User: The target is a lytic transglycosylase catalytic protein from Hyphomicrobiales.

Target sequence: MFFKPGLFGVAFAVLSASITHADPLMSEGQKVLACIEASAEIHHLPSGLLLTLLRVEAGELGKVSQNKNRTVDIGPMQINDSWVHKIARHWGASDAETYRALRDNFCANVAGGGWILRQTLDEAKGDIWEGVALYHSHTPVHKVRYLHQVLHHLHALQKEAQVSSRNSGS

Starting minibinder: MNWKKAFSAVAKPFLISIGFTEDLAEAFIEYLLDDDDDDDDDDMTPEEILAATYLLYRMYEEYR

All structures and outcomes here come from computation, not experiment.

What does A6K/D40E do in round 1?

Expert: Neither the binder's Ala6, in helix 1, nor its loop residue Asp40 holds a steady target contact. The pair ranks better and becomes the current lead. Lys6 and Glu40 also lack steady contacts, and although binder Leu56 now reaches target Leu154, the cause is unclear.

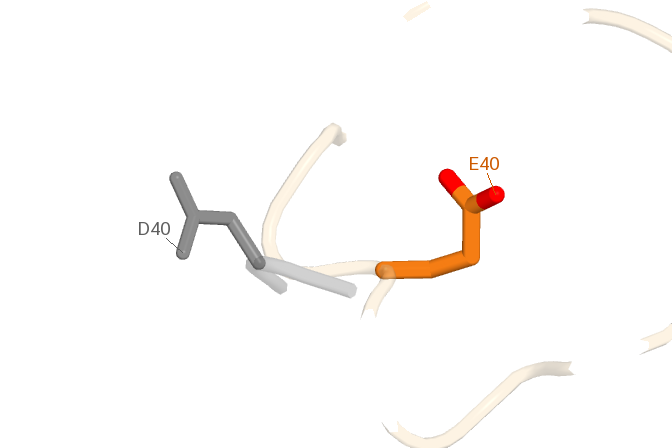
D40E, with the old side chain gray and the new one orange; target residues, otherwise blue, are too distant to appear. The close-ups each come from a single predicted structure, whose polar contacts are dashed; some don't hold up in repeat predictions, and the text doesn't count them.

User: Round 2 is L56I. What happens?

Expert: Leu56, in helix 3, lies against the target's Ile128, Trp129, Leu151 and Leu154. Computed binding goes down, so leucine stays. Isoleucine keeps those partners, but binder Tyr57 loses Trp129. Branching near the backbone may disturb the local fit.

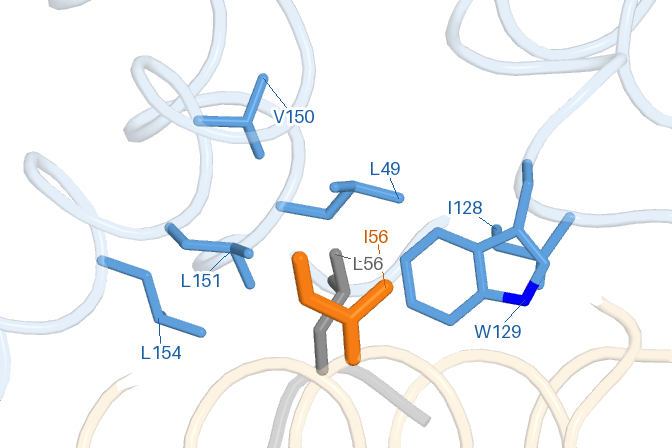
L56I among target Ile128, Trp129, Leu151 and Leu154.

User: And F28H/L55Y in round 3?

Expert: Phe28, in helix 2, covers target Leu147, His148 and Leu151, while Leu55, in helix 3, meets Leu154 and Gln158. The pair scores below the current lead. Tyr55 keeps its partners, whereas His28 retains only Leu147. A polar ring may suit this greasy patch poorly, though this round cannot separate the mutations.

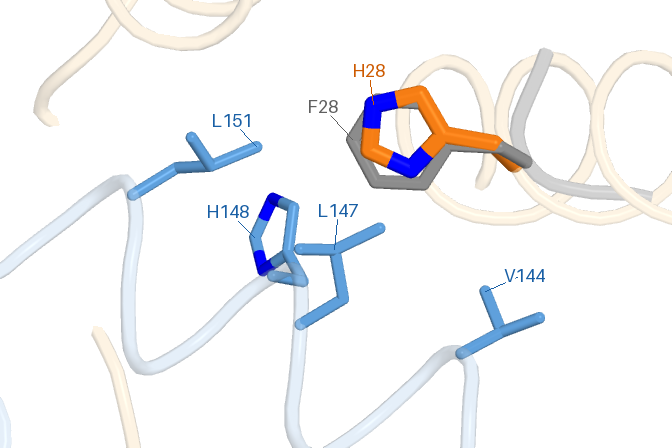
F28H beside target Leu147, His148 and Leu151.

User: What about T53A in round 4?

Expert: Thr53, in helix 3, touches target Trp129 and Leu151. Predicted binding is stronger, and the mutation is kept. Ala53 contacts just Leu151, which binder Ile49 now also reaches, while binder Tyr57 slips off Trp129. Alanine probably helps by favoring the helix and removing a hydroxyl from nonpolar surroundings.

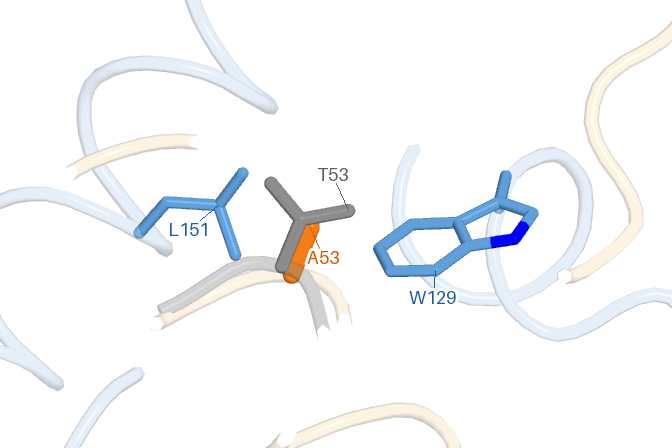
T53A with target Trp129 and Leu151.

User: How does round 5, A27W/E48Q/A52K/Y63W, fare?

Expert: Ala27, in helix 2, grazes target Val144. Along helix 3, Glu48 meets target His155, Ala52 meets Leu151, and Tyr63 rests on His44, Leu45 and Pro46. This set ranks far worse, and no reliable bound structure emerges. A charged lysine facing Leu151 is one possible cause.

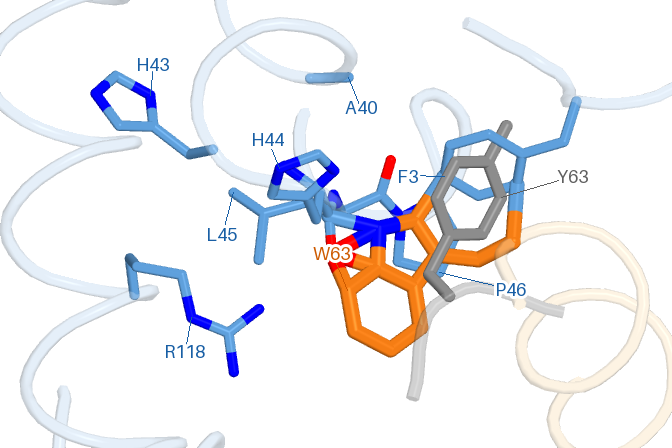
Y63W near target His44, Leu45 and Pro46.

User: Round 6 brings L32M/M44L/I49F/A53M. What follows?

Expert: Leu32, in helix 2, brushes target His148, and loop residue Met44 contacts His152 and His155. Ile49 and Ala53 share target Leu151, with Ile49 also on His148. Computed binding goes down sharply. Met32 has no steady contact, Leu44 and Phe49 keep their partners, and Met53 adds Trp129, but binder Leu56 loses Leu151. Added bulk may crowd helix 3.

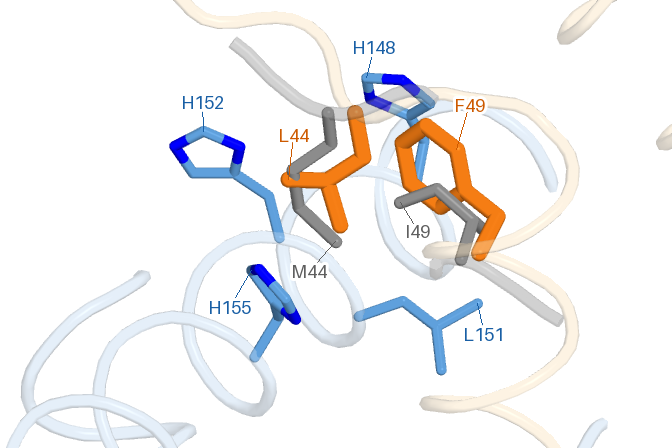
M44L and I49F with target His148, Leu151, His152 and His155.

User: And round 7, I18W/F28I/E40L/A52L?

Expert: Ile18, in helix 1, leans on target Trp129 and forms a backbone hydrogen bond to it. Phe28 and Ala52 flank target Leu151, and Glu40 has no steady partner. Predicted binding is much weaker. The binder cannot be placed with confidence, so contacts offer no explanation.

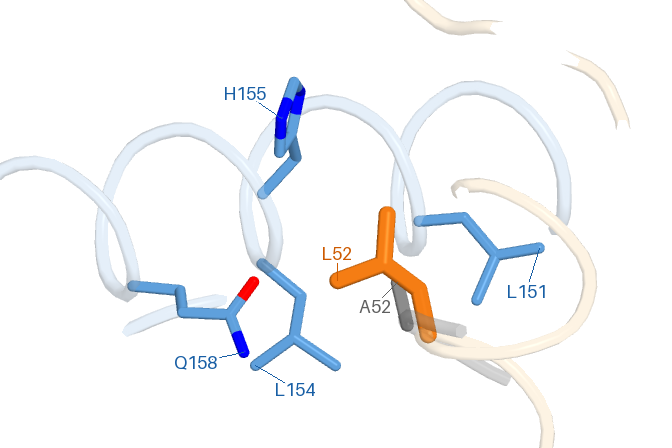
A52L near target Leu151, Leu154 and His155.

User: What does K6F/E40D/M44L/A53L do in round 8?

Expert: Of these, only Met44 and Ala53 engage the target, at His152 and His155 and at Leu151 respectively. The design scores far below the current lead. Leu44 keeps both histidines and Leu53 adds Trp129, while binder Leu24 loses target Leu147. As in round 6, M44L accompanies a larger residue 53, so either could be responsible.

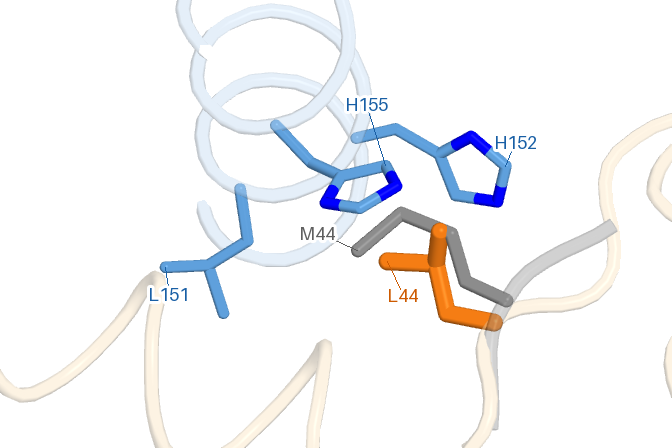
M44L beside target Leu151, His152 and His155.

User: Round 9 is L56W. How does it compare?

Expert: Leu56 now nestles among target Leu49, Ile128, Trp129 and Leu151. The mutation is predicted to diminish binding greatly. Tryptophan adds Val132, Val150 and Leu154, but the binder's Glu48, Leu55 and Tyr60 lose target His155, Leu154 and Gly126 respectively. The large ring probably wedges helix 3 out of position.

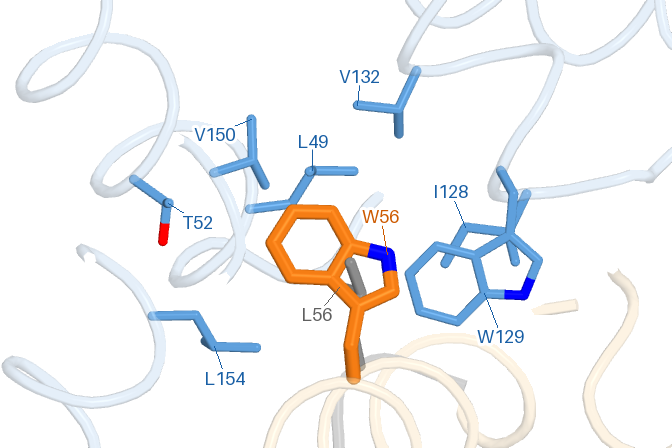
L56W among target Leu49, Trp129, Val132, Val150 and Leu154.

User: And Y63H in round 10?

Expert: Tyr63 rests on the target loop of His44, Leu45 and Pro46. Predicted binding is essentially unchanged, and the current lead stays. Histidine keeps Leu45 and Pro46, suggesting that the His44 contact matters little.

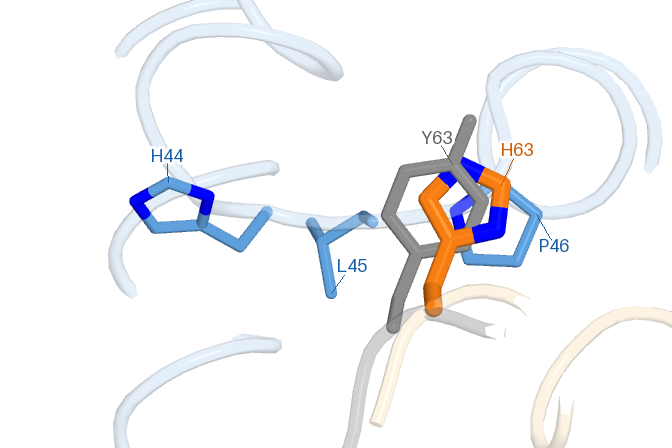
Y63H against target His44, Leu45 and Pro46.

User: What comes of F20H/L24I/M59Y/Y63I in round 11?

Expert: Loop residue Phe20 touches target Trp129, and Leu24, in helix 2, meets Lys143 and Leu147. Met59, in helix 3, contacts target Pro46, Gly48 and Leu154, with Tyr63 also on Pro46. The combination ranks far worse and yields no trustworthy pose. Lost hydrophobic packing at 20 or crowding at 59 might contribute.

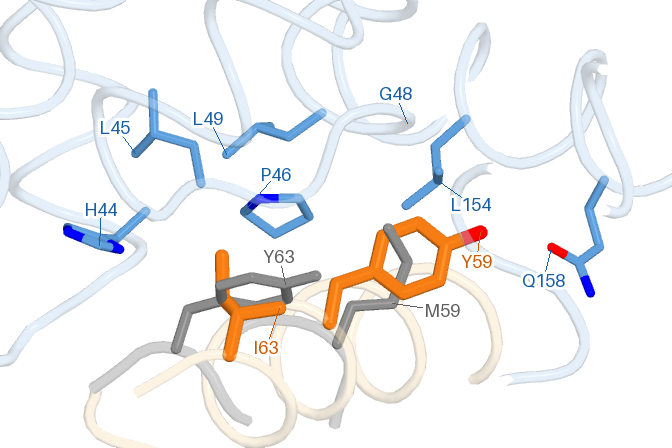
M59Y and Y63I near target His44, Pro46, Gly48 and Leu154.

User: How about round 12, A53M/L56M/Y57S/Y60M?

Expert: All sit in helix 3. Ala53 and Leu56 share target Leu151, Tyr57 skims Trp129, and Tyr60 lies on Leu121, Gly126 and Ile128. Computed binding goes down. Met53 adds Trp129, Met56 trades Ile128 and Leu151 for Val132 and Leu154, and Met60 trades Gly126 for Pro46 and Leu49. Binder Ile49 loses its partners, so the helix may settle less favorably.

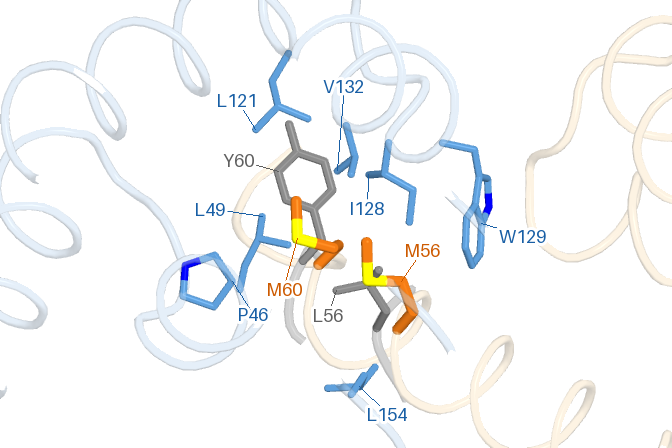
L56M and Y60M with target Leu49, Leu121, Ile128 and Trp129.

User: Round 13 has G19A/L24F/F28Y/L56A. What is the result?

Expert: Loop residue Gly19 grazes target Asp127 and Trp129, Leu24 and Phe28 share target Leu147, and Leu56 fills its hydrophobic pocket. Predicted binding is far weaker. Phe24 and Tyr28 gain contacts, including a Tyr28 hydrogen bond to target His148, but Ala56 retains only Trp129. An underfilled pocket plausibly outweighs those gains.

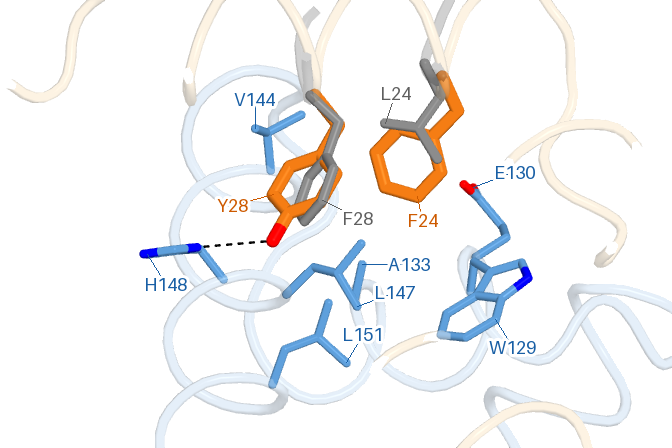
F28Y and L24F near target Trp129, Val144, Leu147 and His148.

User: And G19L/F20R/D41N/L56Q in round 14?

Expert: Phe20 and Leu56 press on target Trp129, Gly19 only skirts it, and loop residue Asp41 has no lasting contact. This scores far below the current lead, with no dependable bound arrangement. Arginine and glutamine at hydrophobic sites are plausible culprits.

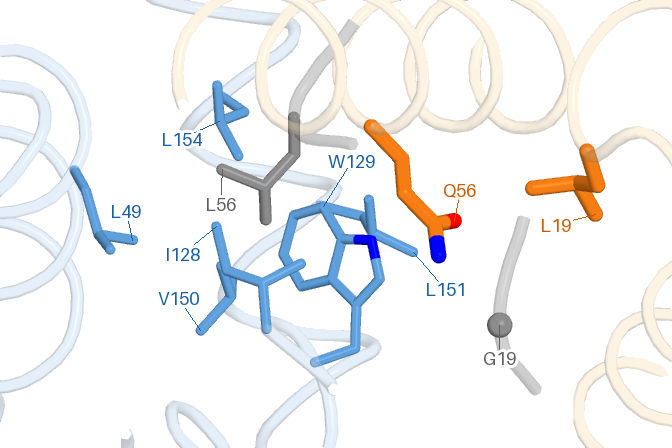
L56Q and G19L with target Ile128, Trp129 and Leu151.

User: What does L55Y do alone in round 15?

Expert: Leu55 meets target Leu154 and Gln158. The design ranks about the same and is not kept. Tyrosine holds both partners, though binder Glu48 loses target His155. This tolerance points to F28H as the likely problem in round 3.

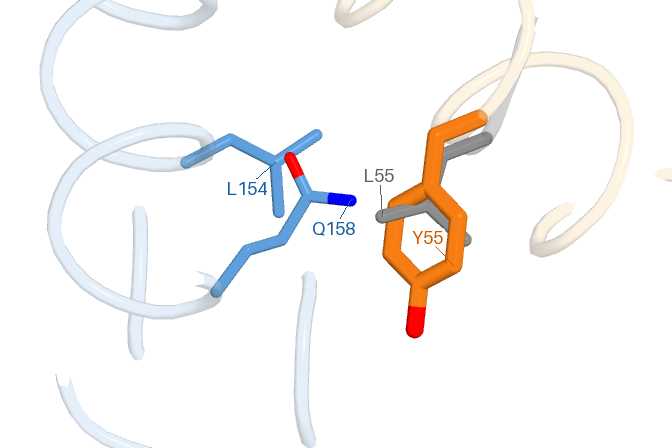
L55Y beside target Leu154 and Gln158.

User: How does G19S/F28L/I49T/Y63H fare in round 16?

Expert: Gly19 brushes target Asp127 and Trp129, Phe28 and Ile49 share His148 and Leu151, and Tyr63 covers the His44 loop. The set is predicted to boost binding and becomes the current lead. Ser19 stays peripheral, Leu28 only grazes Val144 and Leu151, Thr49 keeps Leu151, and His63 keeps Leu45 and Pro46.

Binder Met44 gains target His148 and Leu151, although Ile18 and Leu56 lose packing against Trp129 and Leu151 respectively. Smaller residues at 28 and 49 may make room for Met44. Y63H alone is neutral, and none of the others can be credited individually.

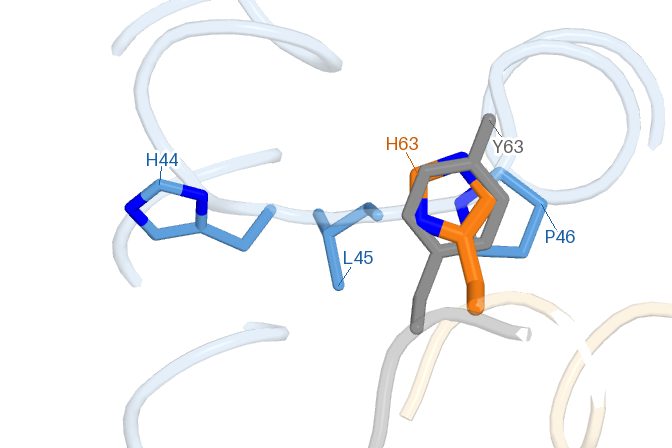
Y63H with target His44, Leu45 and Pro46.

User: Which design is best overall, and what does this target want?

Expert: The round 16 design, carrying A6K/G19S/F28L/D40E/I49T/T53A/Y63H, ranks far better than the start and has a confidently predicted interface.

Its sequence: MNWKKKFSAVAKPFLISISFTEDLAEALIEYLLDDDDDDEDDDMTPEETLAAAYLLYRMYEEHR

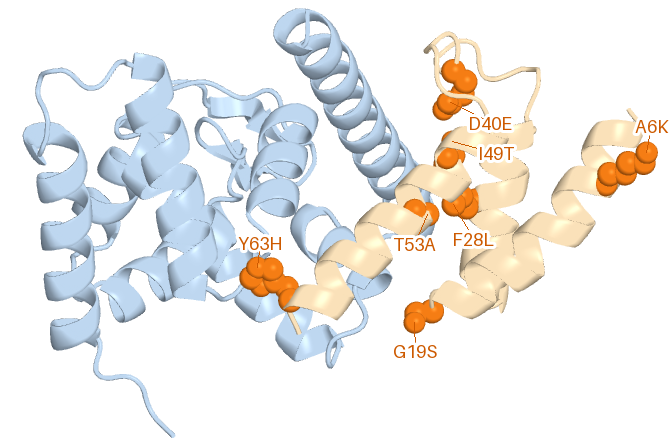
The final complex, with the target pale blue, the binder pale orange and mutated side chains as orange spheres.

The predictions favor closely fitted hydrophobic coverage of the target's Trp129, Leu147, Leu151 and Leu154. Binder helix 3 carries much of it, with leucine preferred at 56 and small residues at 49, 52 and 53. Met59 and Tyr60 extend this face toward target Pro46 and Gly126, while 55 tolerates tyrosine and 63 histidine.

Elsewhere, the binder's Ile18 and Phe20 hold Trp129, Leu24 covers Leu147, and Tyr31 and flexible Met44 flank His148. At the rim, binder Asp39 forms a modelled salt bridge with target Arg145, and Glu40 and Asp42 hydrogen-bond to target His148 and His152, though no round isolates these links.

The predictions disfavor isoleucine or tryptophan at 56. Combined mutations also argue, less firmly, against tiny or polar residues there, bulk at 49, 52 or 53, polar residues at 20, and histidine at 28. Fit appears to matter more than extra contacts.